Biochemist: The target is an MmcQ/YjbR family DNA-binding protein from Propionibacteriales, with this sequence: MSDSAPSTTELIMDLLARVRRICHSLPEVTERGDDTIAFSVHGRGFAVFWPDWFSDPRPSVWCKAPPGVQEELIEADPERFFRPAWHSRFGWIGVRLEPPPAPDDWSELTAMLETAYRLVAPKKLTRQPPPRE

The starting design, our first template, is a 67-residue minibinder: IAEELRRMVAEPNLDERQIRNLAKFLAFVLRQYPDDPGIRSAAQEFLKRFAGHTSPEADKLREVVAR

In silico complex, binder last:
Amino acid sequence: MSDSAPSTTELIMDLLARVRRICHSLPEVTERGDDTIAFSVHGRGFAVFWPDWFSDPRPSVWCKAPPGVQEELIEADPERFFRPAWHSRFGWIGVRLEPPPAPDDWSELTAMLETAYRLVAPKKLTRQPPPRE
Amino acid sequence: IAEELRRMVAEPNLDERQIRNLAKFLAFVLRQYPDDPGIRSAAQEFLKRFAGHTSPEADKLREVVAR
């Protein structure tokens, strides 16, 4: 049952499954697409998973970032963070997923996706509710 | 801005994968910014250059442009 090493397709599908799990842990997220998946809340896009890109065949996630954060991240780690085509003028950042992220990098990406969601979601979904069981 | 998109559309040796990726990207950005004339112009140039290309991605872009 277990594989010794995944194929490129299996690796991309595993990466997408992880991104999907993170995004769908957020309230009322929907997705659109087949292999390129756009994540939205009430029609407002906050993240896109690209299995490959025009000039860079490596998988990535593009997501909305708070003002000024885009430049800080790229400066700190230009091998992981990049300016996505067009969207960088609107505060989006690209995150390379190859080589596959380490656990701490996944924690960081999770926080980034939560932030991207909060930047576009309706206020009633982003208000700080008390913790629930 | 638009210049980056038009450069991508004008690239001389696009293969089938790149053409489909570009169609998906243009449809995605045009949905997000439907009133941006640079995006719309780049999408129109794409459809003109690849008028003979048939794929679900290109069909979707035609729908978005035509709105």
């Amino acid at each position: 049952m277990s594989d010794s090493a995944p194929s490129t397709t299996e690796l991309i599908m595993d990466l997408l499954a992880r991104v999907r799990r993170i995004c769908h842990s957020l309230p009322e997220v929907t997705e659109r697409g087949d292999d390129t998946i756009a994540f939205s809340v009430h029609g407002r896009g906050f993240a896109v998973f690209w299995p490959d890109w025009f000039s860079d065949p490596r998988p990535s996630v593009w997501c909305k970032a708070p003002p000024g954060v885009q430049e800080e991240l790229i400066e700190a780690d230009p091998e992981r963070f990049f300016r996505p085509a067009w969207h960088s003028r609107f505060g989006w950042i690209g995150v390379r997923l190859e080589p596959p992220p380490a656990p701490d990098d996944w924690s960081e990406l999770t926080a980034m996706l939560e932030t991207a969601y909060r930047l576009v979601a309706p206020k009633k979904l982003t208000r700080q509710p008390p913790p629930r069981e | 801005i638009a210049e980056e998109l038009r450069r991508m559309v004008a690239e001389p040796n696009l293969d089938e994968r790149q053409i489909r990726n570009l169609a998906k990207f243009l449809a995605f950005v045009l949905r997000q910014y439907p009133d941006d004339p640079g995006i719309r112009s780049a999408a129109q140039e794409f459809l003109k250059r690849f008028a003979g290309h048939t794929s679900p991605e290109a069909d979707k872009l035609r729908e978005v442009v035509a709105r």

Where does it sit?

Structural biologist: On target strands carrying A38, V48, W50, W62 and W92, and on loops carrying the aromatic W53, F54 and W86 and the acidic D34, D35 and D52. Every structure and outcome here is computed, with nothing measured in a lab.

Biochemist: Is F28H in the binder harmful or helpful?

Structural biologist: Neither, by prediction, so the template stays. In helix 2, F28 rests against target A38, V48 and H87, while histidine only grazes A38. A smaller, more polar ring seems tolerable despite the lost packing.

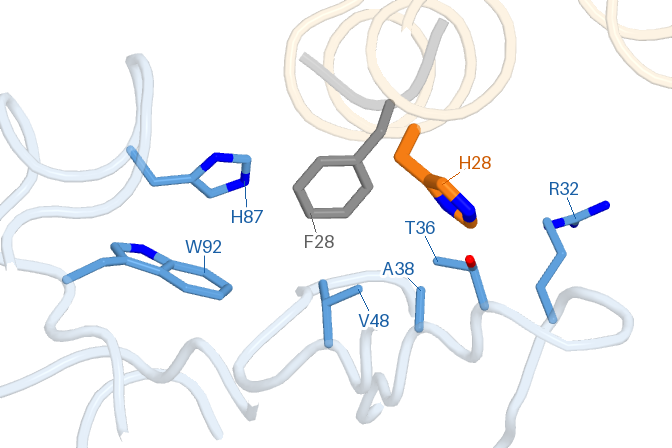
F28H, with the old side chain in gray, the new one in orange, and target residues including A38, V48 and H87 in blue. The close-ups each come from a single predicted structure, whose polar contacts are dashed; the text goes by what most predictions agree on, which may be fewer bonds.

Biochemist: Does K60R reduce affinity for the target?

Structural biologist: No, predicted affinity seems steady, and the template is unchanged. Neither side chain makes a lasting target contact from this spot in helix 4.

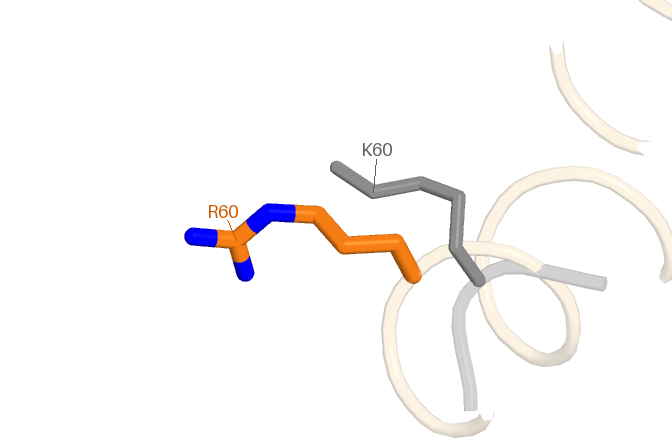
K60R, with no target residue near enough to draw.

Biochemist: With V29L, would the complex be more or less stable?

Structural biologist: About equally stable in the model, so valine stays. Both aliphatic side chains reach target W86 from helix 2, and the extra carbon apparently adds little.

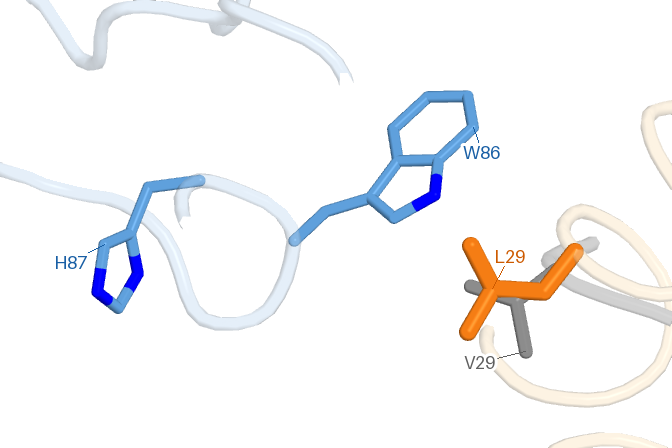
V29L beside target W86 and H87.

Biochemist: True or false: V29Y/R31E/D36M would favor binding.

Structural biologist: False; it is predicted to disfavor binding and is dropped. In the template, V29 meets target W86, R31 sits near the like-charged target R32, and loop residue D36 pairs with target R89. The mutant cannot be placed reliably. Crowding by tyrosine or loss of the salt bridge might outweigh any relief of repulsion.

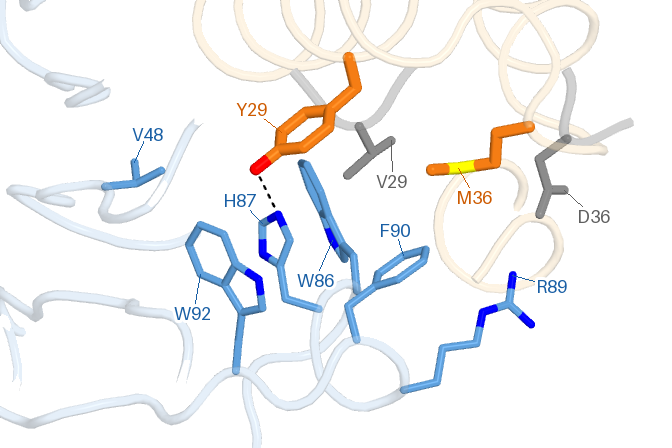
V29Y and D36M, with target residues including W86, R89 and F90.

Biochemist: Is I1S/Q18M harmful or helpful?

Structural biologist: Helpful, the prediction says, and it becomes the template. At the binder's N-terminus, I1 lies against target W86 and R89, whereas serine just brushes R89. In helix 2, methionine gives up glutamine's hydrogen bond to the target F54 backbone but lies along both F54 and S55. Binder F25 also gains target W86, and F28 gains target W92. Either replacement could be responsible.

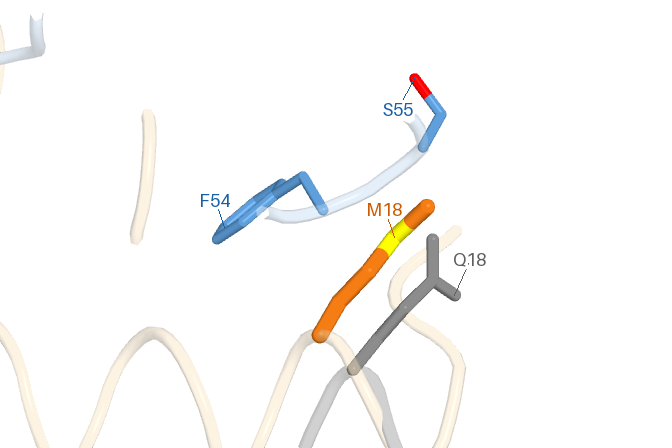
Q18M beside target F54 and S55.

Biochemist: Does M8W reduce affinity?

Structural biologist: Yes, computed affinity decreases, so this mutant is set aside. From helix 1, both side chains touch target W53, F54 and A85. However, binder E4 and R17 lose hydrogen bonds to the target backbone at W86 and F54, so the larger ring may shift its neighbors here.

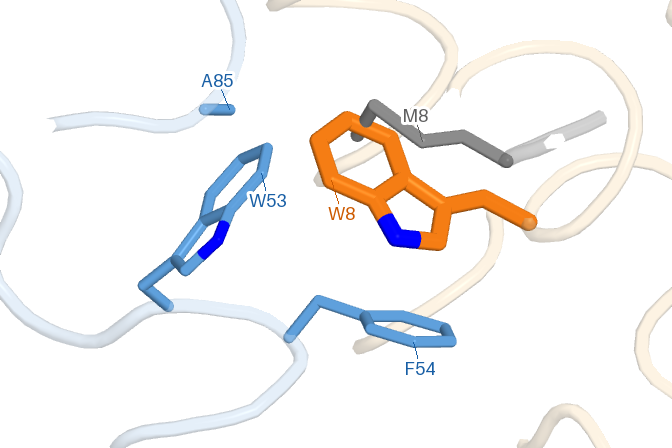
M8W against target W53, F54 and A85.

Biochemist: Would M8W/M18E/K24N make the complex more or less stable?

Structural biologist: Far less stable, as modelled, and the template stands. Template M8 and M18 both contact target F54, while K24 in helix 2 forms a salt bridge with target D35, hydrogen-bonds to T36 and leans on W50. No dependable arrangement emerges for the mutant, so contacts cannot assign the blame.

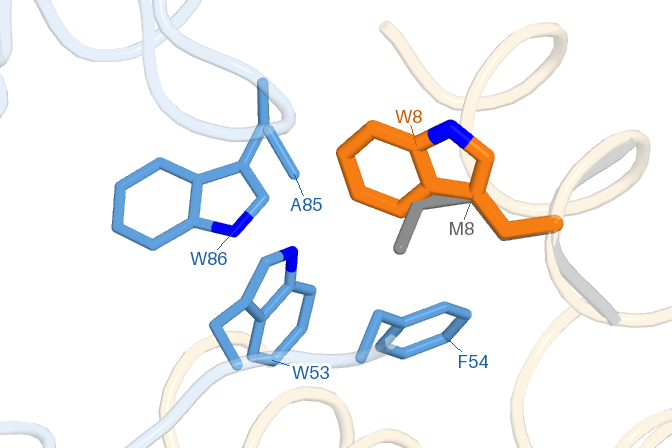
M8W laid onto the template's pose, with target W53, F54, A85 and W86.

Biochemist: True or false: F25H would favor binding.

Structural biologist: False; weaker binding is expected, and it is not kept. F25, in helix 2, nestles among target W50, W53, W62, A85 and W86. Histidine retains all but W86, while binder E4 and N21 lose hydrogen bonds to the target backbone. A polar ring probably suits this tryptophan-lined pocket poorly.

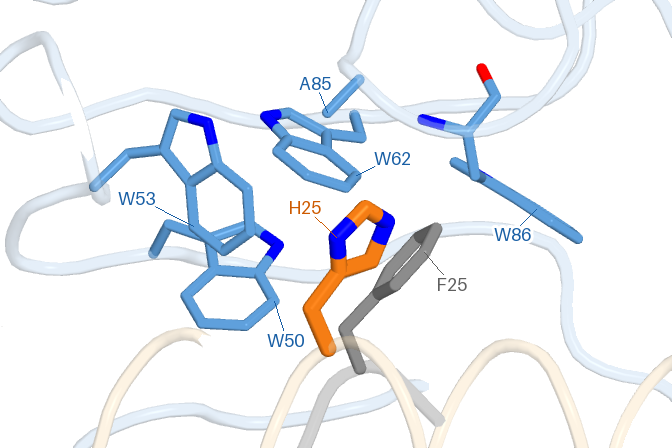
F25H among target W50, W53, W62, A85 and W86.

Biochemist: Does F28N help or harm?

Structural biologist: It harms predicted binding, so phenylalanine stays. F28 now covers target A38, V48 and W92, whereas asparagine only skims A38, V48 and H87. Binder Q32 loses its hydrogen bond to the target G45 backbone, and D36 its salt bridge to target R89. Since histidine is tolerated in the starting design, having a ring may matter.

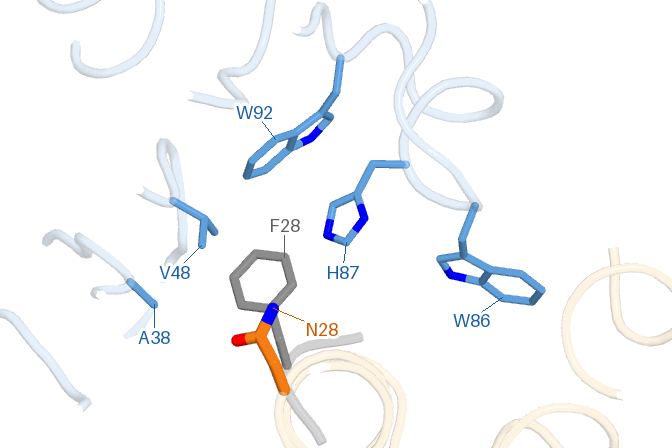
F28N near target A38, V48, H87 and W92.

Biochemist: Does E4M/K24D lower affinity?

Structural biologist: Yes, predicted affinity falls sharply, and the mutant, which has no clear placement, is discarded. In helix 1, E4 touches target A85 and hydrogen-bonds to the W86 backbone, which a methionine side chain cannot do. K24D would put an acid beside target D35, plausibly turning attraction into repulsion, though the two effects aren't separated.

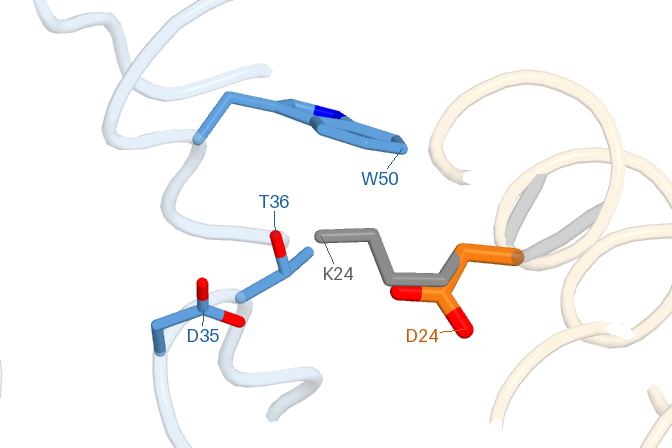
K24D laid onto the template's pose, with target D35, T36 and W50.

Biochemist: With L14F/K24N, is the complex more or less stable?

Structural biologist: Less stable, by computation, so neither replacement is kept here. Binder loop position 14 touches target F54 either way. N24 holds none of lysine's contacts with target D35, T36 and W50, and binder Q32 loses its bond to target G45. Those losses may explain it, but the bulkier F14 could contribute.

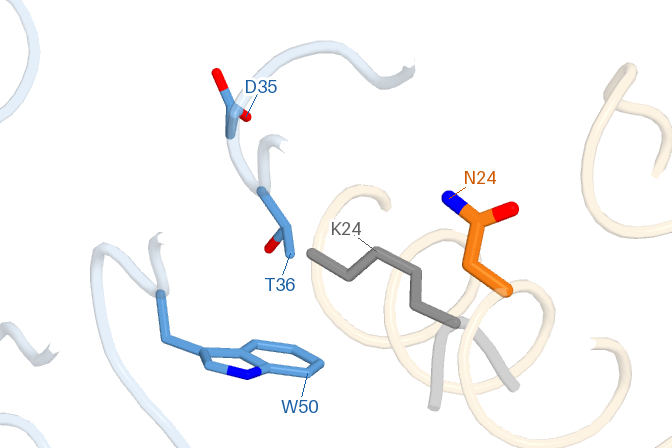
K24N near target D35, T36 and W50.

Biochemist: True or false: M18E/K24N/K60R would favor binding.

Structural biologist: True, as predicted, and this is the new template. E18 keeps target F54 but lets go of S55. N24 rests on target T36 and W50 without the D35 salt bridge, while R60 now reaches target G33 and pairs with D34. Binder N21 adds a hydrogen bond to target D52. One salt bridge may substitute for another, but K60R alone is neutral in the starting design, so the benefit seems to depend on context.

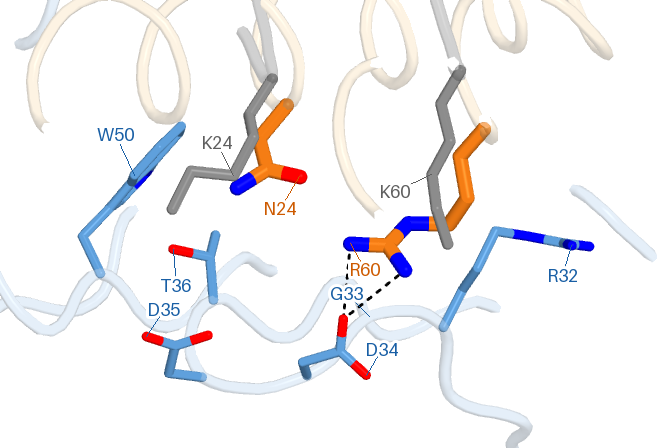
K24N and K60R, with target residues including G33, D34, T36 and W50.

Biochemist: On this template, is M8W harmful or helpful?

Structural biologist: Harmful, according to the model, and the template holds. Methionine touches target W53 here; tryptophan adds A85, but binder Y33 comes away from target W86. The local gain may cost packing elsewhere.

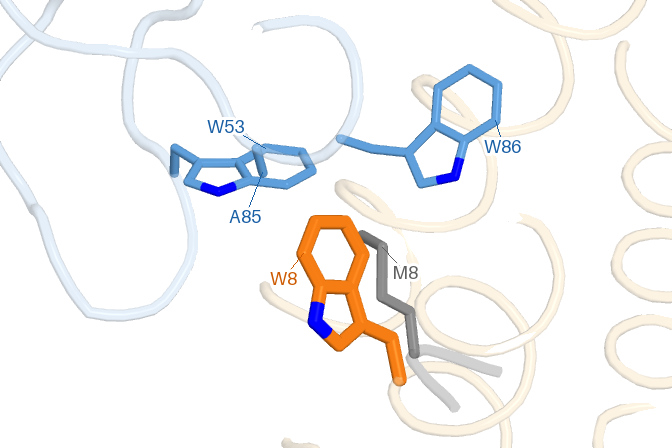
M8W beside target W53, A85 and W86.

Biochemist: Does F25L reduce affinity?

Structural biologist: No, modelled affinity increases, and L25 joins the template. Leucine keeps target W50, W53 and W86 but gives up W62 and A85, and binder F28, V29 and Q32 lose target F90. Those losses don't explain a gain. Perhaps leucine fits more easily while remaining nonpolar, unlike histidine.

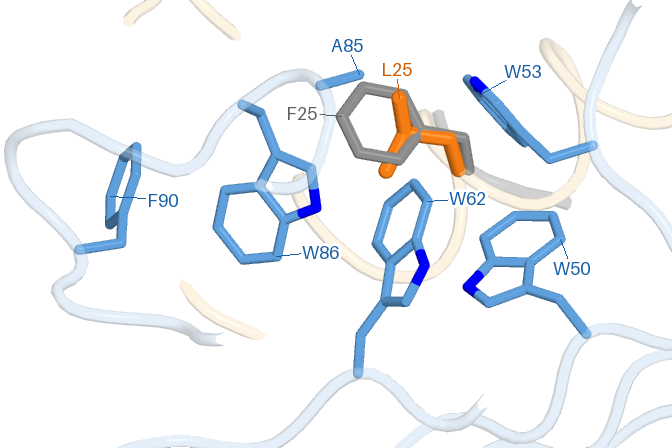
F25L among target residues including W50, W53, W62 and W86.

Biochemist: Would R17I/L25F/Q32R leave the complex more or less stable?

Structural biologist: Much less stable in the prediction, with no trustworthy arrangement, so it is dropped. These helix 2 replacements remove the charge that pairs with target D52, undo the favorable leucine, and replace the glutamine bonded to the target G45 backbone. Losing polar anchors may compound the reversal.

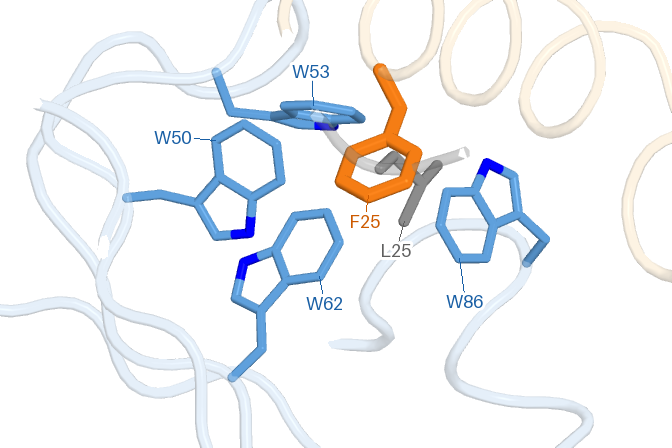
L25F among target W50, W53, W62 and W86.

Biochemist: True or false: L22A/V29Y would favor binding.

Structural biologist: False; it is expected to disfavor binding strongly, and the template remains. In helix 2, L22 only grazes target F54, while V29 sits against target W86. The mutant's position is uncertain. Both mutants containing V29Y fare badly, suggesting tyrosine is too large, though alanine could also loosen the binder's own core.

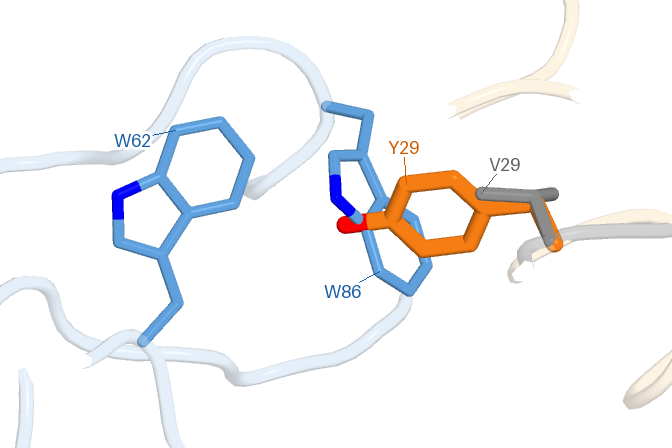
V29Y laid onto the template's pose, with target W62 and W86.

Biochemist: Is M8W/E11Q/A51P harmful or helpful?

Structural biologist: Helpful, by prediction, and all three are carried forward. W8 meets target W53, F54 and A85, as methionine does. In the binder's loops, Q11 brushes target F54 where E11 has no steady contact, and position 51 has none before or after. Binder L22 settles onto target F54 and R60 onto target R32, while R17 loses packing against target D52. Removing a charge or stiffening a loop might accommodate the tryptophan, but the contacts don't settle it.

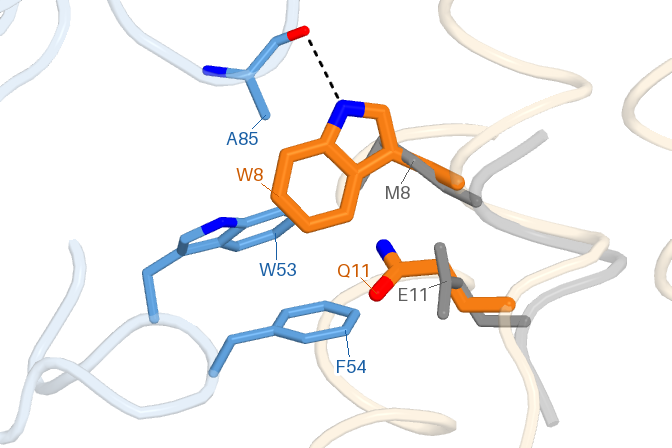
M8W and E11Q beside target W53, F54 and A85.

Biochemist: Which design is best overall?

Structural biologist: That one, predicted to bind far better than the start. It carries I1S/M8W/E11Q/Q18E/K24N/F25L/A51P/K60R: SAEELRRWVAQPNLDEREIRNLANLLAFVLRQYPDDPGIRSAAQEFLKRFPGHTSPEADRLREVVAR

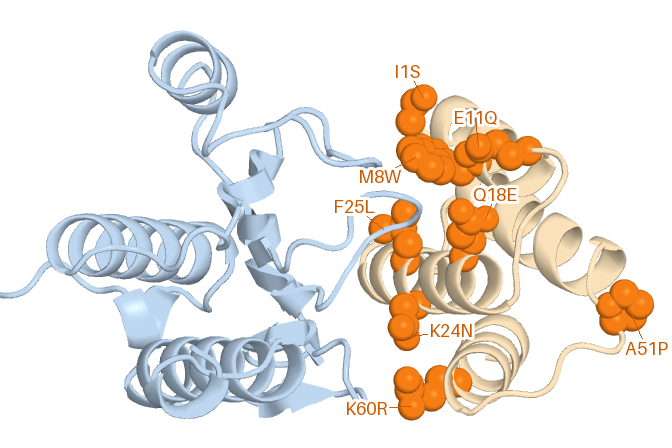
The final complex, with the target pale blue, the binder pale orange, and side chains that differ from the start as orange spheres.

Biochemist: So what does this target want from a binder?

Structural biologist: The predictions favor a nonpolar face on helix 2: leucine at 25 against target W50 and W53, a ring at 28 over target A38 and V48, and valine or leucine at 29 on target W86. Binder positions 8, 14, 18, 21 and 22 surround target F54. Around that core, the favored design pairs R17 with target D35 and D52, R60 with target D34, and Q32 with the target G45 backbone.

They disfavor histidine at 25, asparagine at 28 and, judging only from combined replacements, tyrosine at 29 and aspartate at 24. Tryptophan at 8 is unfavorable alone, and both it and asparagine at 24 appear in improved designs only with particular partners, so each is best carried over with those partners.